A Lecture on One Helical Binder and an Anti-Sigma Factor Antagonist

The target is an anti-sigma factor antagonist from unclassified Ignavibacteriales, and the sequence shown may be only one domain of it. Proteins of this family help control bacterial transcription by binding anti-sigma factors. Everything said here about structure or outcome comes from a computer model; nothing has been measured at the bench.

Target sequence: MKFSSENREGMTIENVHLARATYNCAEEFKEILNKNITKNNFNFIVNLEECKYMDSTFLGALVSISKKLKELGGSLKIANLHSEALILFEITGMMRIFEVYKNVDEAVANFTNSVEK
Starting binder, a 93-residue minibinder: HKPPLTKKEIEKLKKRLKKKMRELAEAALKSDLSDEDKAKVRLDLALAIGLINDANEEDHIFTYARIHAHAIFQIMGKPLEDYLAFVKELNAN

What does the site look like? It is mostly helical. The target's L59, V63, L88, I91, M94 and I97 offer greasy surface, K67, K70 and R96 bring positive charge, and S56, T57 and S64 add small polar groups. The binder meets it mainly with its third helix, where I67 sits among the target's S56, L59, T92 and M94. Around that centre, the binder's D44 hydrogen-bonds to S56, E57 pairs with K70, and D59 pairs with R96.

Each variant below is made from the best design so far. One predicted to be better takes that title; any other is set aside.

1. Does T63F + Y64Q give this binder better affinity for the target than the best design so far has? Both residues sit on helix 3. T63 packs on the target's I97, while Y64 packs on V63 and its side chain hydrogen-bonds to the backbone of S64.
Prediction: no, much poorer affinity. The model finds no placement it trusts, so the new contacts can't be read. One likely reason is that glutamine lacks the aromatic ring that lay on V63, though the larger side chain at 63 may matter as much.

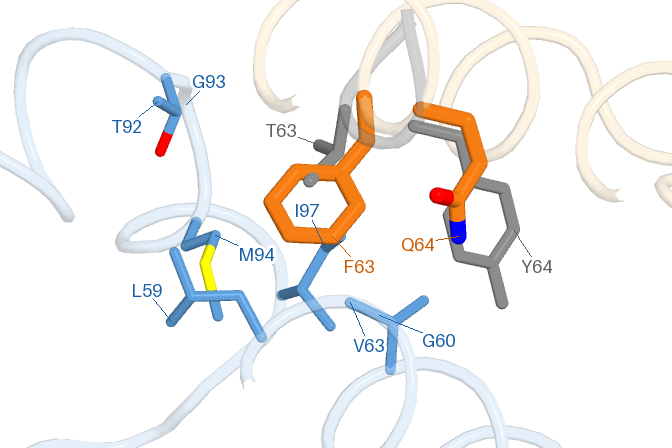
T63F and Y64Q on the binder, with the target's V63, I97 and neighbouring residues. In every panel, a dashed line is a polar contact in that particular model; a bond that most other predictions lack is treated as absent in the text.

2. Does I67K + H68F undermine what the best design so far already does well against the target? I67 is the greasy centre of helix 3, packed on the target's S56, L59, T92 and M94. Its neighbour H68 packs on S56.
Prediction: yes, it undermines it badly. The model no longer settles on a way for the two proteins to meet. A likely cause is the charge that lysine brings to a greasy pocket, but H68F changes too, so the blame is not isolated.

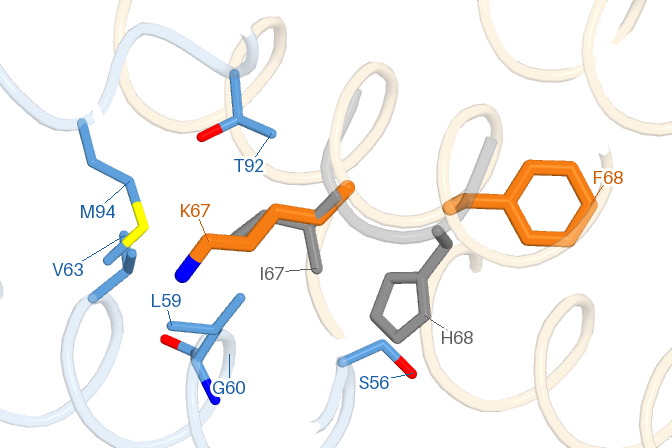
I67K and H68F laid onto the earlier design's pose, near the target's S56, L59, T92 and M94.

3. After L47P + E57H, how well does this binder bind? L47, on helix 2, lightly touches the target's T57. E57, in the loop before helix 3, forms a salt bridge with K70.
Prediction: probably much less well than before. Neither new residue keeps a steady contact with the target. The binder's L51 gains packing on V63, but H60 loses V63, Y64 loses its hydrogen bond to S64's backbone, and H68 loses S56. Proline tends to disrupt a helix, which may explain losses this widespread; the missing acid at 57 may add to them.

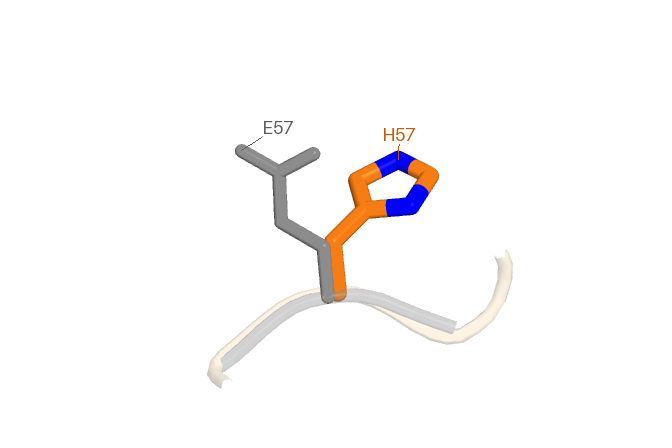
E57H, with the old binder laid onto the new pose; no target residue is close enough to be drawn.

4. Is the T63Q + I67H variant, would you kindly say, predicted to be an improvement on the best design so far? T63 packs on the target's I97, and I67 fills the space between S56, L59, T92 and M94.
Prediction: no, a large step backward. The modelled complex is too uncertain to yield contacts. Both mutations put more polar side chains against greasy target residues, which probably costs packing, though the pair can't be split.

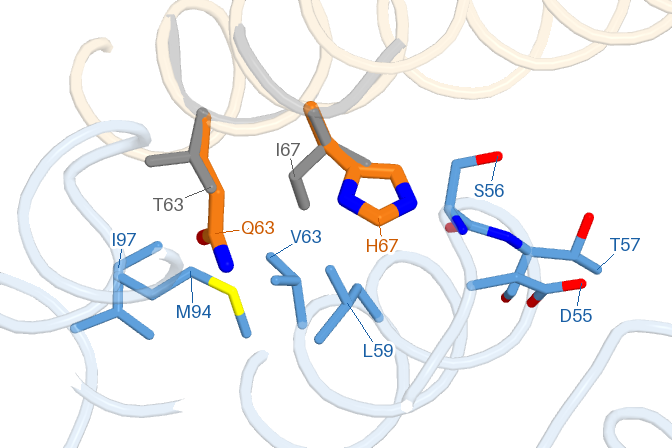
T63Q and I67H laid onto the earlier design's pose, near the target's L59, V63, M94 and I97.

5. Does I67G + Y83I make this binder stickier to the target? I67 again holds the centre. Y83, on helix 4, packs on the target's I91 and hydrogen-bonds through its side chain to that residue's backbone.
Prediction: no, far less sticky. No reliable docked arrangement emerges. Glycine has no side chain to fill the centre, and isoleucine can't make the tyrosine's hydrogen bond; either loss, or both, could be responsible.

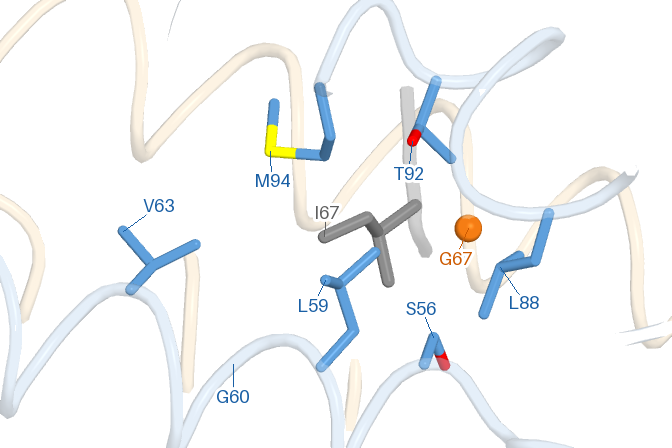
I67G at the centre of the interface, with the target's S56, L59, T92 and M94.

6. Does D44V + N56D give this binder better affinity than the best design so far has? D44, on helix 2, hydrogen-bonds to the target's S56. N56, in the loop, only brushes K67 and E71.
Prediction: no, much poorer affinity. The model can't place this binder with confidence. Valine's side chain can't hydrogen-bond to S56, a plausible part of the cost, but N56D is not tested apart from it.

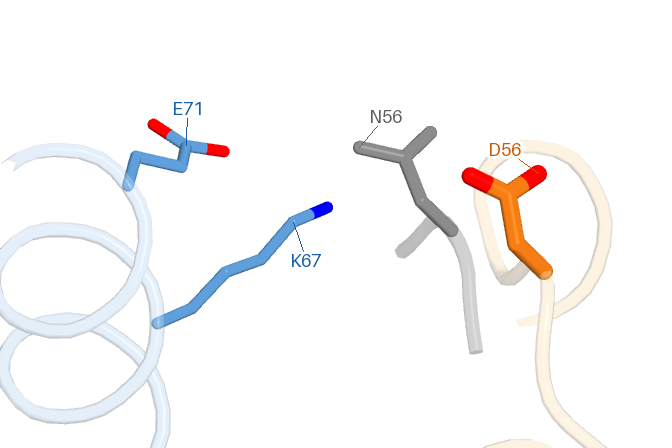
N56D in the binder's loop, beside the target's K67 and E71.

7. Does D44R + A71N undermine what the best design so far does well? D44 offers its acid to the target's S56, and A71, on helix 3, lies lightly against the same serine.
Prediction: yes, severely. The interface is no longer modelled with any certainty. Arginine reverses the charge at 44 and is much longer, so it may not fit where aspartate did; the bulkier residue at 71 may also contribute.

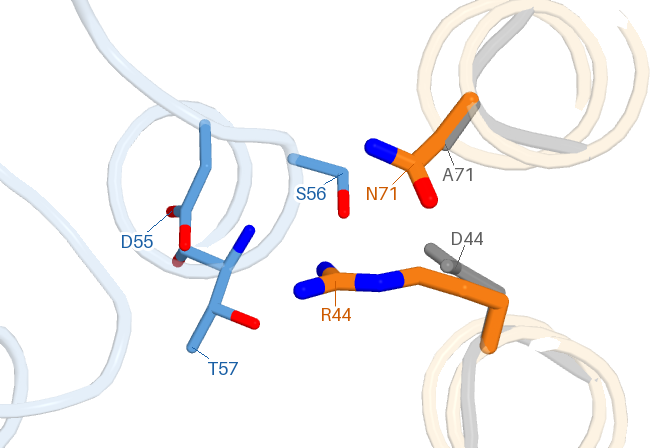
D44R and A71N laid onto the earlier design's pose, around the target's D55, S56 and T57.

8. After I67Q + Y83E, how well does this binder bind? The isoleucine packs on the target's S56, L59, T92 and M94, and the tyrosine holds I91 by packing and a hydrogen bond to its backbone.
Prediction: probably much less well than before. No dependable contacts can be listed. Glutamine is close to isoleucine in size but polar, so the loss of greasy character is a likely factor. The charge placed near I91 is another.

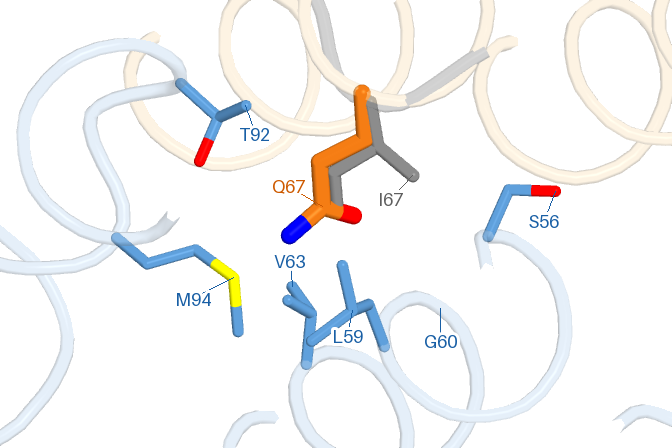
I67Q laid onto the earlier design's pose, with the target's S56, L59, T92 and M94.

9. Can D44Y + A55K be expected to improve on the best design so far? D44 hydrogen-bonds to the target's S56, and A55, in the loop, grazes K67.
Prediction: no, a large step backward. The model offers no pose worth reading. A lysine at 55 would sit near the target's own lysine, where like charges repel. D44Y also removes an acid, and the two effects remain tangled.

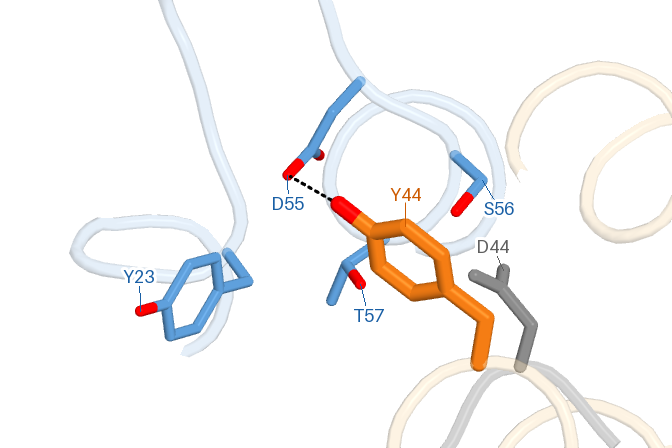
D44Y on helix 2, near the target's Y23, D55, S56 and T57.

10. Does A55Y + H70F make this binder stickier? A55 makes only slight contact with the target's K67, and H70, on helix 3, packs on L88.
Prediction: no, far less sticky. Yet both new residues find partners: Y55 packs on K67 and hydrogen-bonds to S64, while F70 packs on L88 and I91. Elsewhere, E57 loses its salt bridge with K70. That lost charge pairing may outweigh the added packing, though it may not be the whole story.

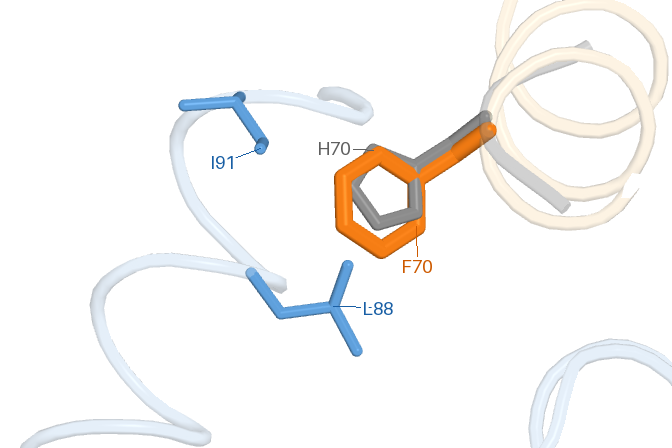
H70F on helix 3, packed near the target's L88 and I91.

11. Does L51R + L80Y give this binder better affinity than the best design so far has? L51, on helix 2, lightly touches the target's G60, and L80, on helix 4, lightly touches I91.
Prediction: no, about equal affinity, so the best design so far stands. R51 hydrogen-bonds to the backbone of S56 and T57 and packs on G60, Y80 packs on I91, and the binder's Y64 gains contacts with G60 and S64. The contacts don't explain why so many additions bring no predicted gain.

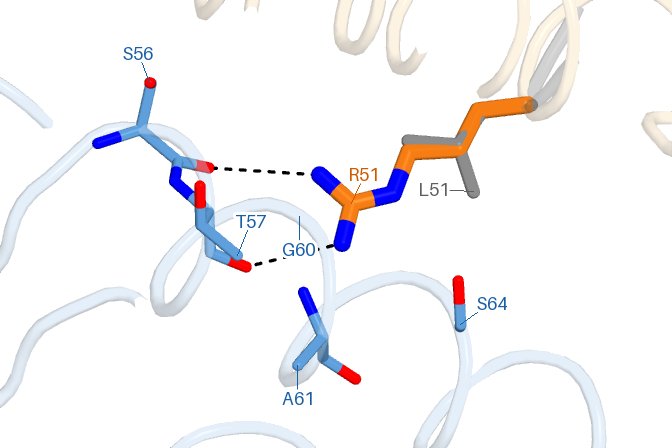
L51R on helix 2, reaching the target's S56, T57 and G60.

12. Does A55E + Y83K undermine what the best design so far does well? A55 barely meets the target's K67, while Y83 packs on I91 and hydrogen-bonds to its backbone.
Prediction: yes, it undermines it badly. E55 gains a salt bridge with K67, but K83 holds nothing steadily and E57 loses its bridge to K70. The new charge pair probably doesn't make up for those two losses.

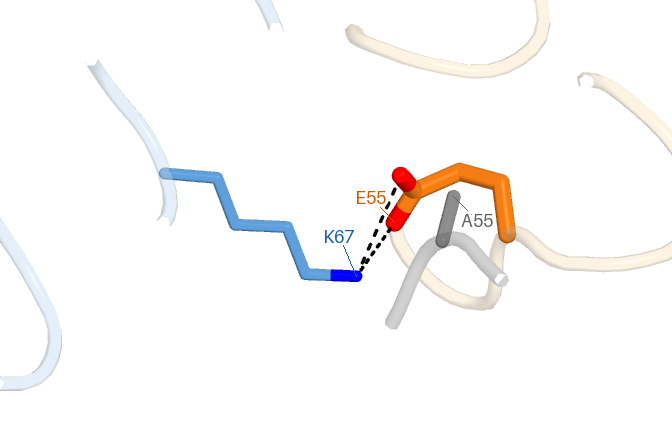
A55E in the binder's loop, facing the target's K67.

13. After R66N + H70Y, how well does this binder bind? On helix 3, R66 packs on the target's T92 and H70 packs on L88.
Prediction: probably much less well than before. N66 still packs on T92 and adds a hydrogen bond to its backbone, and Y70 reaches I91 as well as L88. The central I67, however, loses its packing on S56. That seems a small change for so large a drop, and the contacts leave it largely unexplained.

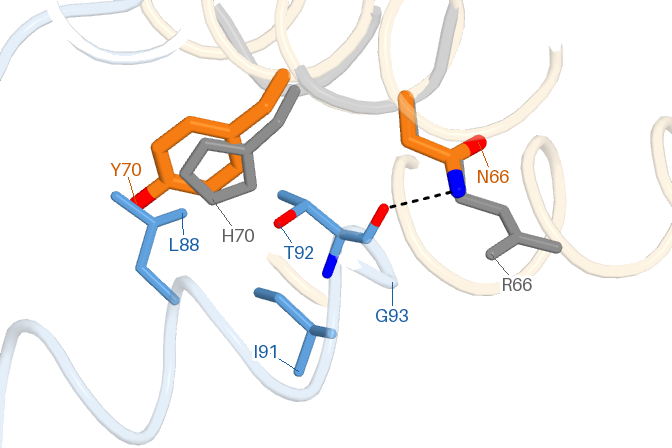
R66N and H70Y on helix 3, near the target's L88, I91, T92 and G93.

14. Is the F62K + Y64F variant predicted to be an improvement on the best design so far? F62, on helix 3, has no steady contact with the target. Y64 packs on V63 and hydrogen-bonds to the backbone of S64.
Prediction: yes, an improvement, and this variant becomes the best design so far. K62 still touches nothing steadily. F64 gives up the hydrogen bond but packs on both G60 and V63, while H60 loses V63. Phenylalanine keeps the aromatic ring and suits greasy surface, a likely help, though F62K may share the credit.

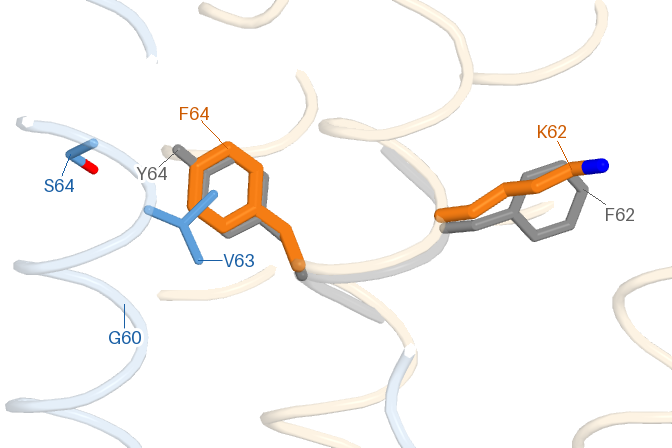
F62K and Y64F on helix 3, with the target's G60, V63 and S64.

15. Does D59V + H60Q make this binder stickier? In the new best design, D59, at the start of helix 3, packs on the target's R96 and forms a salt bridge with it. H60 packs on K67 and I97.
Prediction: no, less sticky. V59 packs on R96 and I97, Q60 keeps only K67, and H70 gains I91. T63 loses a hydrogen bond to T92's backbone. Valine has no charge to pair with R96, which probably hurts, but H60Q is not ruled out.

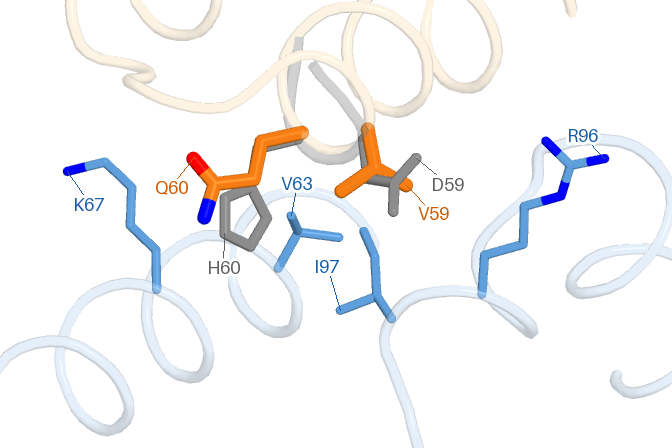
D59V and H60Q, near the target's K67, R96 and I97.

16. Does L47A + H60N give this binder better affinity than the best design so far has? L47 packs on the target's T57, and H60 packs on K67 and I97.
Prediction: no, much poorer affinity. A47 makes no steady contact, and N60 shifts to V63. T63 loses M94, and I67 loses S56. Alanine is probably too small to reach T57, though the mutation at 60 may also disturb the helix 3 contacts.

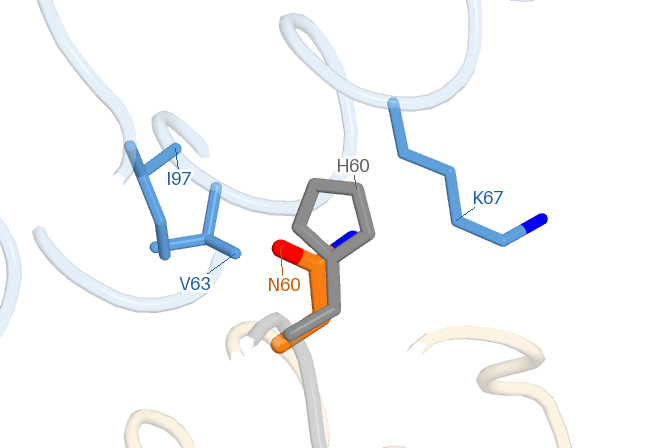
H60N at the start of helix 3, with the target's V63, K67 and I97.

17. Does H70Y + L80H undermine what the best design so far does well? H70 packs on the target's L88, and L80 just reaches I91.
Prediction: yes, it undermines it, plainly though not drastically. Y70 packs on L88 and I91, and H80 packs on I91. Contact is gained, not lost, so the contacts don't account for the decline.

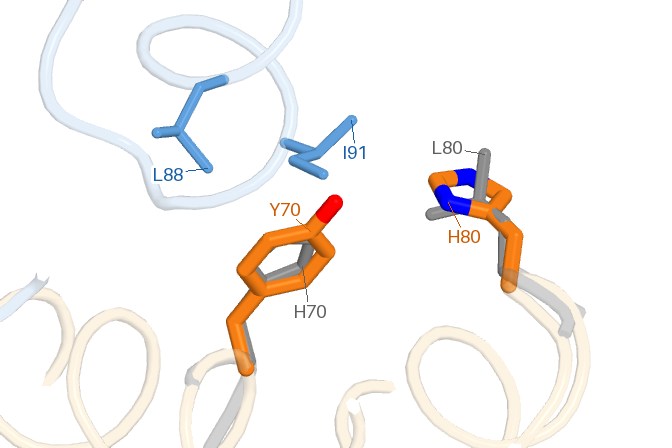
H70Y and L80H, on either side of the target's L88 and I91.

18. After L43K + L51Q, how well does this binder bind? Both leucines are on helix 2. L43 has no steady contact with the target, and L51 only skims S64.
Prediction: probably better than before, so this variant becomes the best design so far. K43 lightly touches Y23 and T57, Q51 lightly touches G60 and S64, and F64 gains packing on S64. Leucines with so little target surface to cover are probably easy to exchange for polar residues, but the two mutations are not separated.

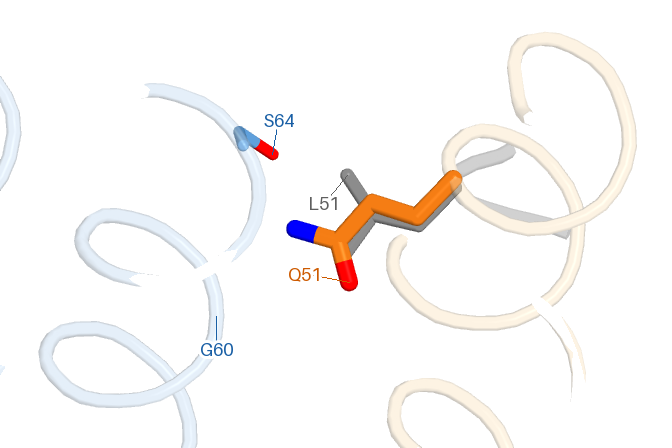
L51Q on helix 2, beside the target's G60 and S64.

The overall best is therefore the last variant, which carries L43K, L51Q, F62K and Y64F. It is predicted to be far better than the starting design, with a confidently modelled interface.

Final binder: HKPPLTKKEIEKLKKRLKKKMRELAEAALKSDLSDEDKAKVRKDLALAIGQINDANEEDHIKTFARIHAHAIFQIMGKPLEDYLAFVKELNAN

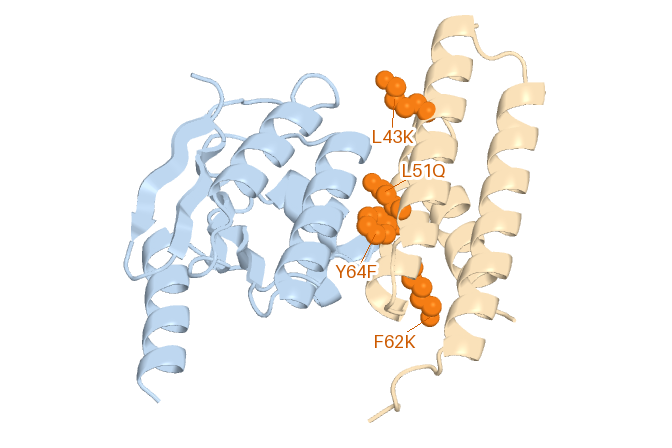
The whole final complex, target in pale blue and binder in pale orange, with the side chains that differ from the start as orange spheres.

What, then, does this target want from a binder? The predictions favor a greasy side chain at 67, in the middle of helix 3: lysine, histidine, glycine and glutamine all come with large losses, though always beside a second mutation. At 64, they favor an aromatic ring over glutamine, and phenylalanine appears in the improved design even without tyrosine's hydrogen bond.

Around that centre, they favor acids: D44 for the target's S56, E57 for K70 and D59 for R96. No replacement tried at these positions does well, and variants that lose the E57 pairing elsewhere also fall. Y83 is best kept for I91, L47 for T57, and T63 for the M94 and I97 side. H60 and H70 are also safer left alone, although no variant tests either by itself.

Where is there room to change? Positions 43, 51 and 62 accept polar or charged residues in the improved designs, perhaps because the original side chains touch the target little or not at all. What should be avoided is polar or missing bulk at the centre, proline in helix 2, and trading an established charge pair for a new one nearby. Extra contacts alone are a poor guide: several variants gain them and are still predicted to bind no better, or worse.